Client: My target is elicitor-responsive protein 3 isoform X2, from Cryptomeria japonica.

Target sequence: MDGYGSLNPVLEITVHGCSKLKNMSFFTKQHPYVWLDYVGMEFRTTTHKEGGNNPTYNQKYYFRLIEDVDQLDVHVYSKNSVATDTFIGSGRVYLQRVLSVGYDETAWPIVDKHKKFAGEVKLSMAILQSEANLIAGKNYKNCT

Starting minibinder: MIEELMREFLEEKAEEIEDEDDLFIYNASKLTAFYLIDKLPLSEEEKEELKELFKKVYFEVFEEWEEENQ

Computed backbone of the complex, before any changes:
Amino acid sequence: MDGYGSLNPVLEITVHGCSKLKNMSFFTKQHPYVWLDYVGMEFRTTTHKEGGNNPTYNQKYYFRLIEDVDQLDVHVYSKNSVATDTFIGSGRVYLQRVLSVGYDETAWPIVDKHKKFAGEVKLSMAILQSEANLIAGKNYKNCT
Amino acid sequence: MIEELMREFLEEKAEEIEDEDDLFIYNASKLTAFYLIDKLPLSEEEKEELKELFKKVYFEVFEEWEEENQ
């Protein structure tokens, strides 16, 4: 058993929003959401109803860092009421900067299924040192 | 039976979402669940099945919550 307080650092990703999203709906604004996948740990944002090409979220997600895994996948879909959600695009987010410097704020390009530019996803990423605080579900304002 | 327990827990947490701290608690429940599943005296196949089940329920409950709160 690894010790308490020796757990791997936690990656915090804030999904700020998207810009320049390819519009898949001819007559109406699309309803985008962002999907994050880090080695099978998956999260999605809420749907920005009628968010169109430039949705905003400002939602945070936390991942247990895995040694030697320095990338994660991002996907953007548009929510449909009864049909399968529409794929807008996907991209690869590289963690080298946040791992080396502790912070990274970058707009990451995504491409559609034909490998054409489909927009950008703006993320802020930070390394946090307290996995125990996240697991407990309590906000320890004085992390030490 | 375990699926129902997962769903009840996740529905309770989803109903509590009012701000970013509450959303964080919902999101963190998966991290906690996977950590606990990894500690169980189960085969790797059984652990994977439990993780997939929790993930399925997690997203089902999240989507229901979203539909009711948007």

Consultant: None of these binders has been made or assayed, so every structure and binding effect is a prediction.

Client: How does the E66S replacement alter the binder's interaction with the target?

Consultant: The predicted interaction is greatly diminished. On the binder's third helix, E66 forms a salt bridge with target R44, rests against T46 and T47, and hydrogen-bonds to both the backbone and side chain of T47. With serine, no reliable binding arrangement emerges, probably because it lacks both the reach and the charge.

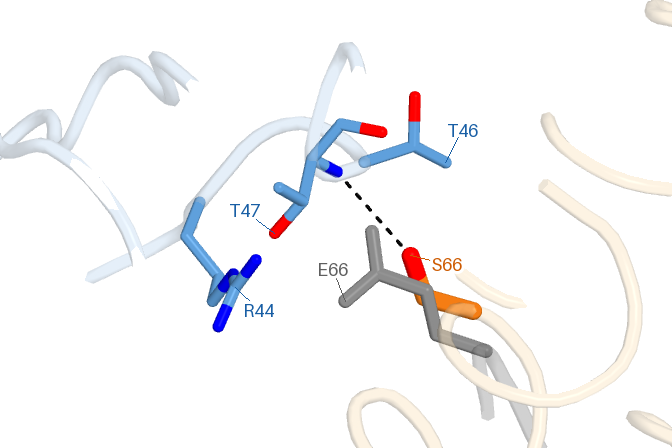
E66S beside target R44, T46 and T47, with the old side chain in gray, the new one in orange and target residues in blue. The close-ups each come from a single predicted structure, whose polar contacts are dashed; only those that persist from model to model count as bonds in the text.

Client: Is the F24S variant going to bind the target worse?

Consultant: No, it is predicted to bind better, and becomes the running best. On the second helix, F24 lies against target Y62 and L134, whereas serine only grazes K60 and Y62. Binder A28 now meets target Y62, although binder E63 loses its salt bridge to target K79. Removing the bulky ring may let the helix settle closer.

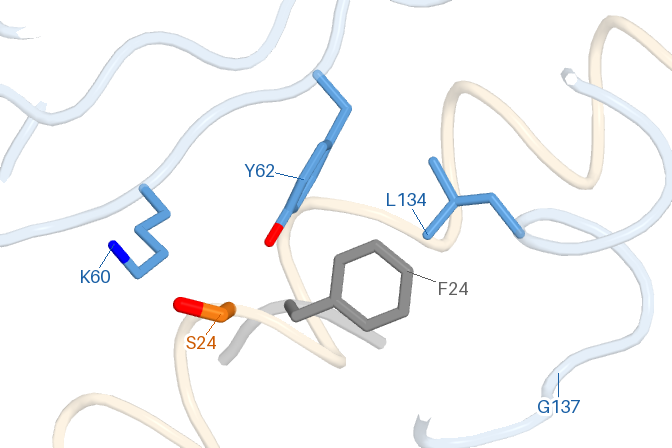
F24S with target K60, Y62 and L134.

Client: Would the F62Y variant bind better or worse than the running best?

Consultant: Worse, by prediction. Binder F62, on the third helix, covers target R44, T45 and T46. Tyrosine adds hydrogen bonds to the backbone of R44 and T46 but gives up the packing against T46. Those bonds may not repay the cost of stripping water from the hydroxyl and shifting the ring.

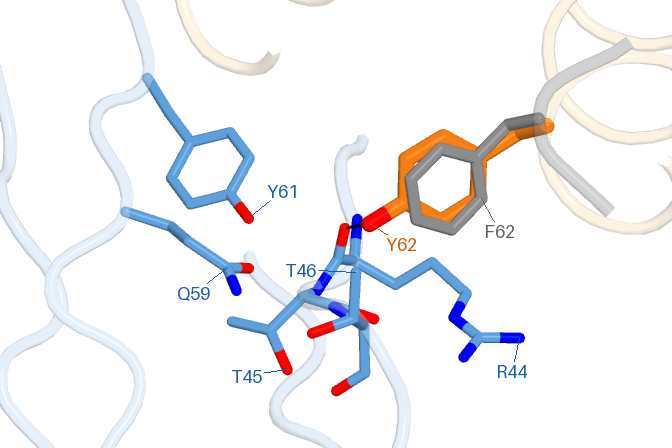
F62Y with target R44, T45 and T46.

Client: Is this binder improved by E66P?

Consultant: It appears not; predicted binding worsens sharply, with no dependable placement on the target. Proline cannot reproduce the glutamate's salt bridge to target R44 or its hydrogen bonds to T47. Lacking a backbone amide hydrogen, it may also distort the third helix.

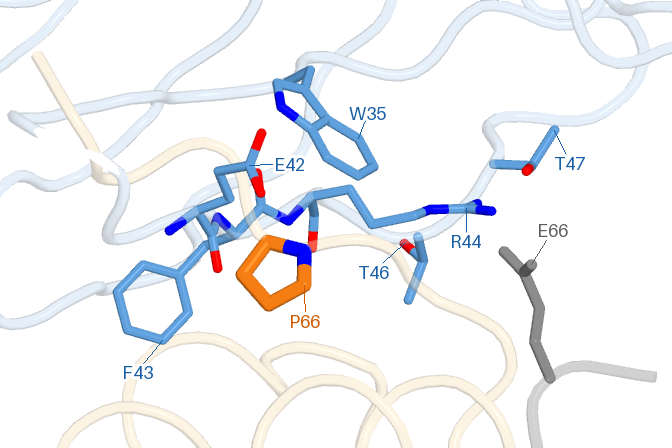
E66P overlaid on the earlier design's pose, near target R44, T46 and T47.

Client: Before I put K13L on the order sheet, does it hurt binding?

Consultant: No, it is actually expected to help, and joins F24S in the running best. Position 13, on the first helix, has no lasting target contact as either lysine or leucine. Elsewhere, binder L31 gains contact with target E131, and binder Y35 with target L7. Leucine might steady the binder's fold, but its own contacts don't explain the gain.

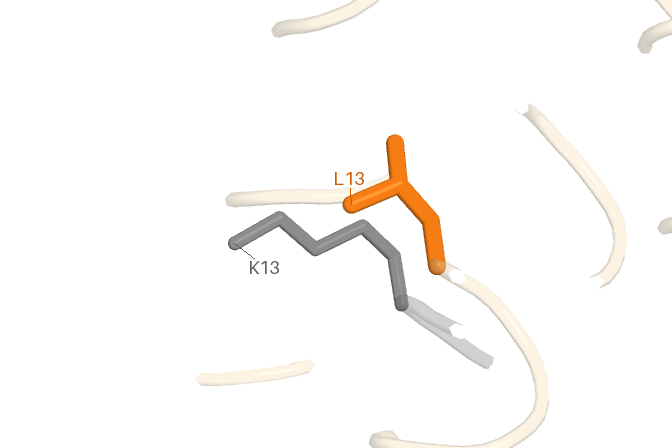
K13L, with no target residue near enough to be drawn.

Client: Say whether F62N hurts or helps binding.

Consultant: It hurts predicted binding badly. The phenylalanine ring spans target R44, T45 and T46, and with a small, polar asparagine there the binder finds no convincing fit. Together with the milder setback from tyrosine, this suggests that the site prefers a broad, nonpolar ring.

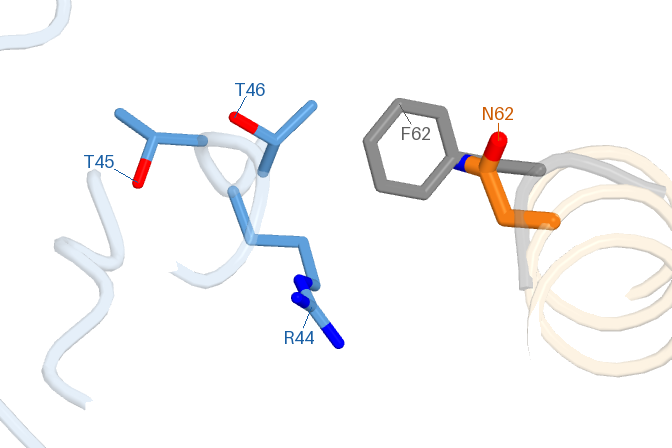
F62N superimposed on the earlier design's pose, beside target R44, T45 and T46.

Client: What does L31V do to the interaction?

Consultant: It leaves the predicted strength about the same, so leucine stays. On the second helix, L31 touches target V10, R64 and E131, while valine touches M41, Y62 and L134. Binder A28 also picks up target L134, and binder Y35 loses target L7. One set of contacts seems to be traded for another of similar worth.

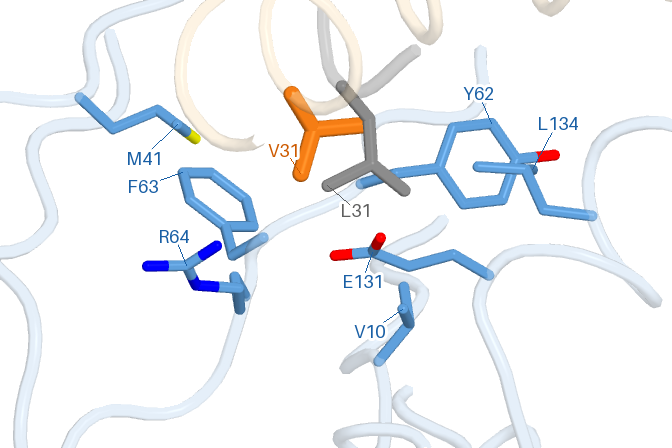
L31V among target V10, M41, Y62, R64, E131 and L134.

Client: Is D38W going to weaken binding?

Consultant: Yes, modelled binding is far worse. D38, on the second helix, forms a salt bridge with target R64. Tryptophan makes no stable contact in its place, and binder L31 loses touch with target E131. A large aromatic surface apparently cannot stand in for the charge pairing here.

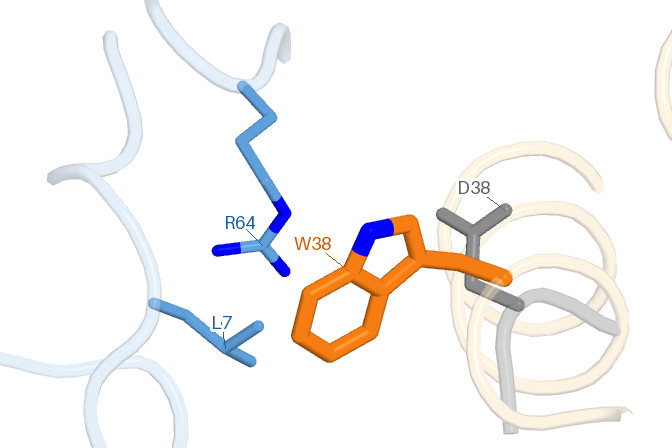
D38W with target L7 and R64.

Client: Would E20M bind better or worse than the running best?

Consultant: Far worse in the predictions, with no well-defined complex. E20, on the second helix, only brushes target Y57, N58 and Q59, so its contacts don't account for so large a loss. Its charge may matter, or methionine may be poorly suited to the edge of the interface.

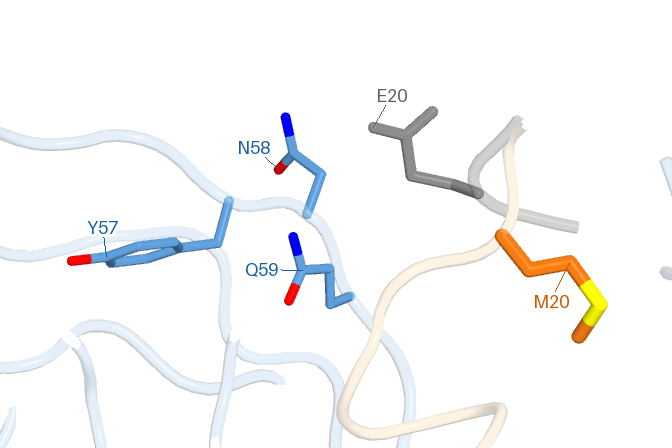
E20M laid over the earlier design's pose, near target Y57, N58 and Q59.

Client: Does K55Y improve the binder?

Consultant: It appears not; computed binding falls steeply. K55, on the third helix, makes a salt bridge with target E42, and the tyrosine variant has no trustworthy docked position. The likely trouble is that a rigid, neutral ring replaces a flexible, positive side chain facing an acid.

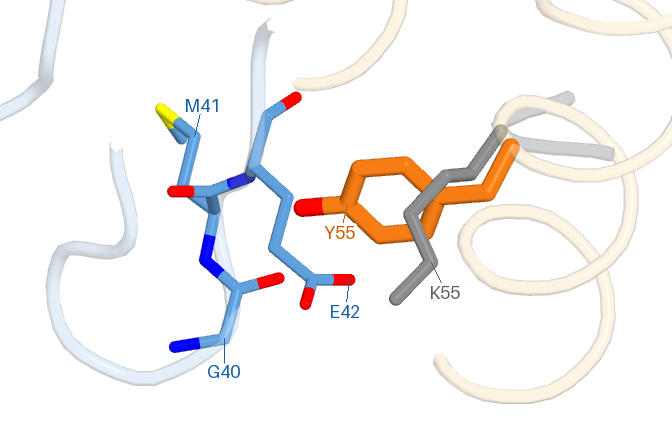
K55Y placed on the earlier design's pose, with target G40, M41 and E42.

Client: Before I order F59I, tell me: does it hurt binding?

Consultant: Yes, predicted binding suffers heavily. From the third helix, F59 nestles against target W35, E42, F43 and R44. Isoleucine keeps only R44. Binder K55 also loses its salt bridge to target E42, and binder L31 its contact with target E131. Being hydrophobic seems insufficient here without the ring's size and flat shape.

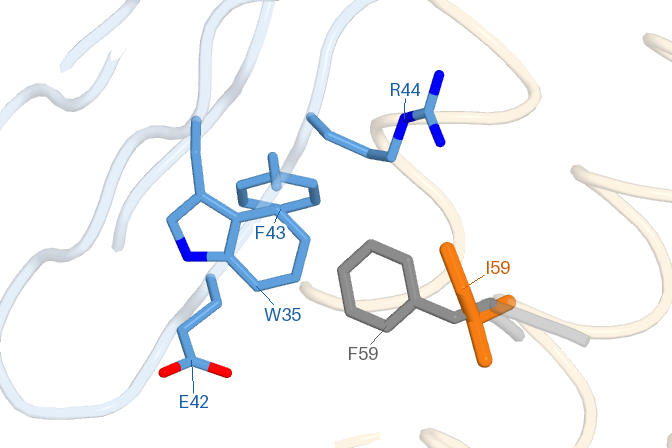
F59I with target W35, E42, F43 and R44.

Client: Does E66Q hurt or help?

Consultant: It hurts modelled binding a great deal. Glutamine retains the packing against target T46 and T47 and the hydrogen bonds to T47, but loses the salt bridge to R44. New contacts from binder L31 to target M41 and Y62 don't compensate. Because glutamine is so close to glutamate in shape, this points to the negative charge as the key feature.

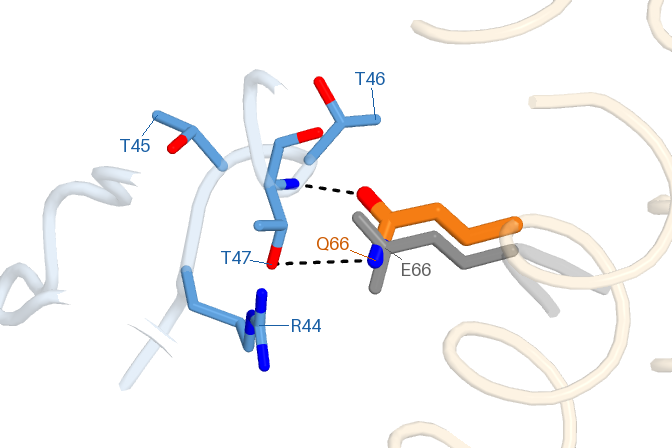
E66Q with target R44, T45, T46 and T47.

Client: How does L31I change the interaction?

Consultant: Predicted binding is essentially unaltered, and the running best keeps leucine. Isoleucine preserves the contacts with target V10 and R64, drops E131, and adds Y62, F63 and L134. As with valine, the position seems tolerant of different aliphatic shapes, and touching more residues need not bring a gain.

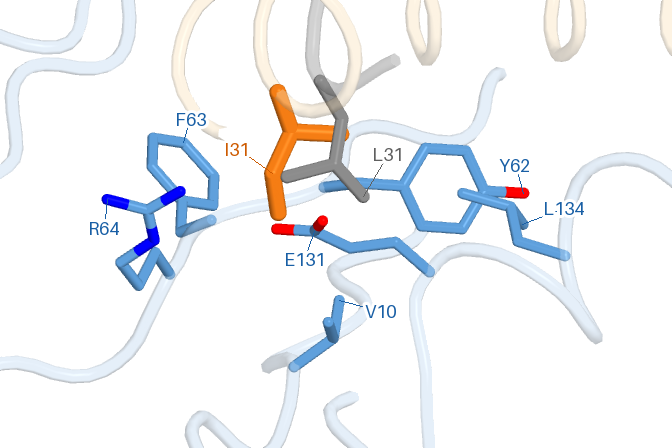
L31I among target V10, Y62, F63, R64, E131 and L134.

Client: Will the F34A variant bind worse?

Consultant: Yes, it is expected to bind far worse. F34, on the second helix, leans on target M41, and with alanine no credible bound arrangement remains. Aromatic rings pair well with methionine, and a lone methyl group probably leaves that nonpolar surface uncovered.

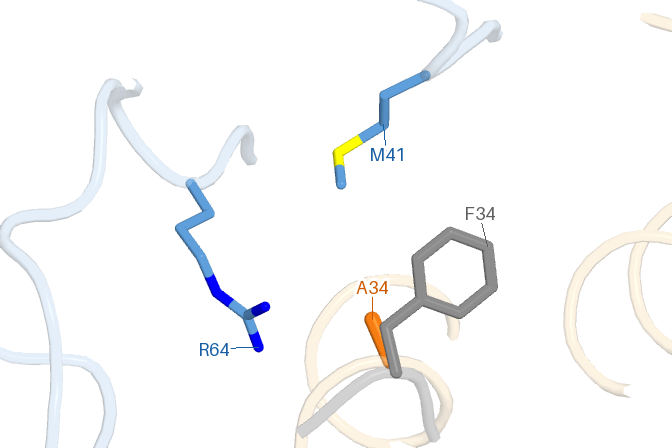
F34A overlaid on the earlier design's pose, beside target M41 and R64.

Client: Would Y58Q be better or worse than the running best?

Consultant: Its predicted binding is worse. Y58, on the third helix, sits against target F43, which glutamine hardly reaches. Binder N27 gains contact with F43 but loses its hydrogen bond to the backbone of target K60, while binder E63 regains its salt bridge to target K79. The lost aromatic packing and hydrogen bond plausibly outweigh those gains.

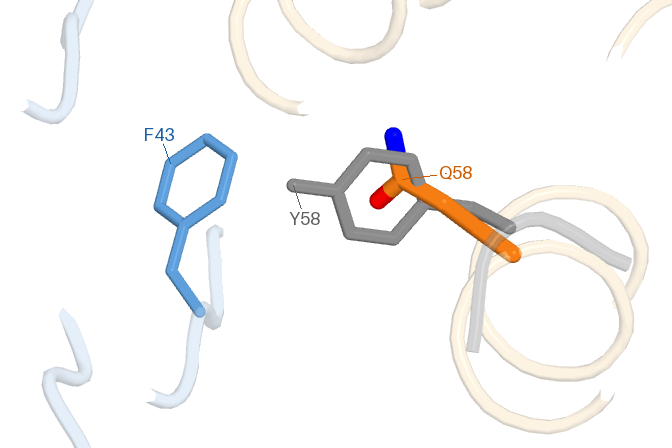
Y58Q with target F43.

Client: Is the binder improved by L23Y?

Consultant: It appears not; expected binding is much poorer. L23, on the second helix, rests on target Q59, and with tyrosine the binder's placement becomes uncertain. The longer, stiffer side chain may not fit the space that leucine occupies.

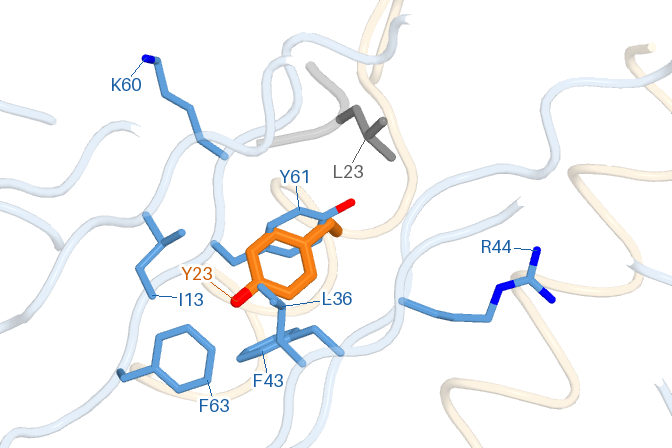
L23Y superimposed on the earlier design's pose, with target residues including F43, K60 and Y61.

Client: Before K30Q goes on the order sheet, does it hurt binding?

Consultant: No, it is predicted to help greatly, and joins F24S and K13L in the running best. On the second helix, lysine and glutamine both hydrogen-bond to the backbone of target E42 and lie against F43. Binder E63 recovers its salt bridge to target K79, but that also happens with Y58Q, so the contacts don't readily explain the gain. A neutral amide may be cheaper to bury than a charged amine while making the same bond.

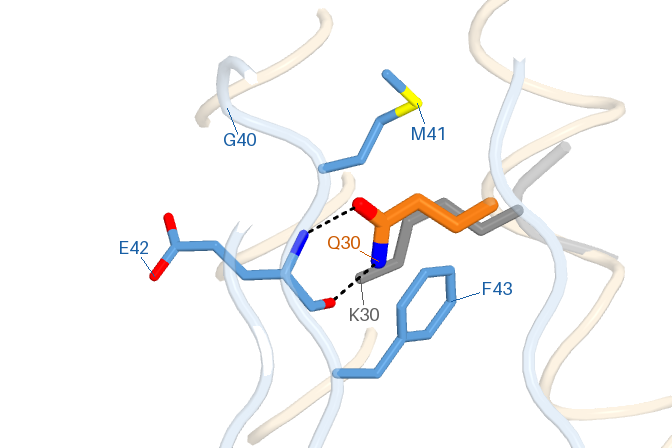
K30Q with target G40, M41, E42 and F43.

Client: Say whether E66K hurts or helps.

Consultant: It hurts predicted binding severely, leaving no settled complex. Where glutamate pairs with target R44 and hydrogen-bonds to T47, lysine brings a positive charge that probably repels the arginine. Like serine, proline and glutamine, it removes the acid from this position.

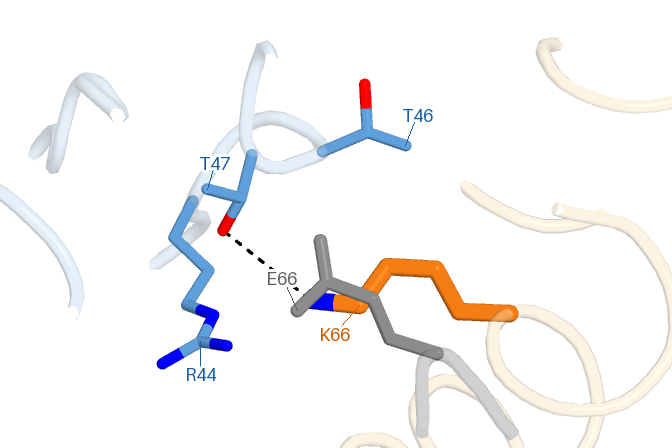
E66K with target R44, T46 and T47.

Client: Which design comes out best overall?

Consultant: The K13L/F24S/K30Q variant, which has a confidently modelled interface and is predicted to bind far better than the starting design.

Its sequence: MIEELMREFLEELAEEIEDEDDLSIYNASQLTAFYLIDKLPLSEEEKEELKELFKKVYFEVFEEWEEENQ

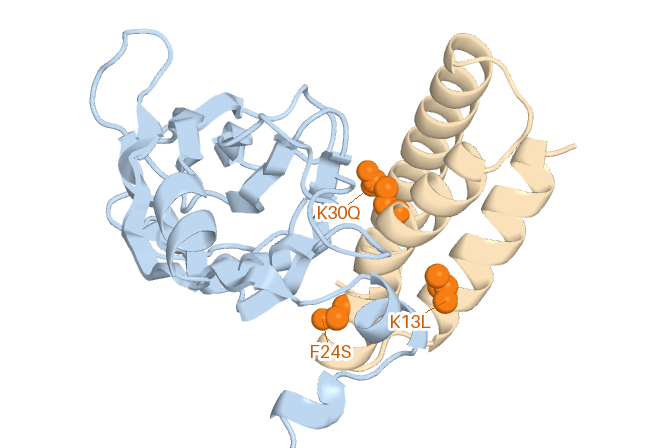
The whole final complex, with the target in pale blue, the binder in pale orange and the side chains of K13L/F24S/K30Q as orange spheres.

Client: What does this target want from a binder?

Consultant: The predictions favor an interface carried by the binder's second and third helices. Aromatic side chains at binder F34, Y58, F59 and F62 cover the target stretch from M41 to T46, with F59 also reaching target W35. Complementary charges surround them: binder E66 with target R44, binder K55 with target E42, and binder D38 with target R64. Neutral amides at binder N27 and Q30 hydrogen-bond to the target's backbone.

Elsewhere on the binder, they favor serine over phenylalanine at 24, leucine at 13 and 23, and glutamate at 20, though the reasons at 13 and 20 are unclear. Position 31 accepts leucine, valine or isoleucine about equally. They argue against shrinking the aromatic residues along that target stretch, adding a hydroxyl at 62, putting a bulky ring at 23, or giving up the charges at 38, 55 and 66, where even the close match of E66Q costs a great deal of predicted binding.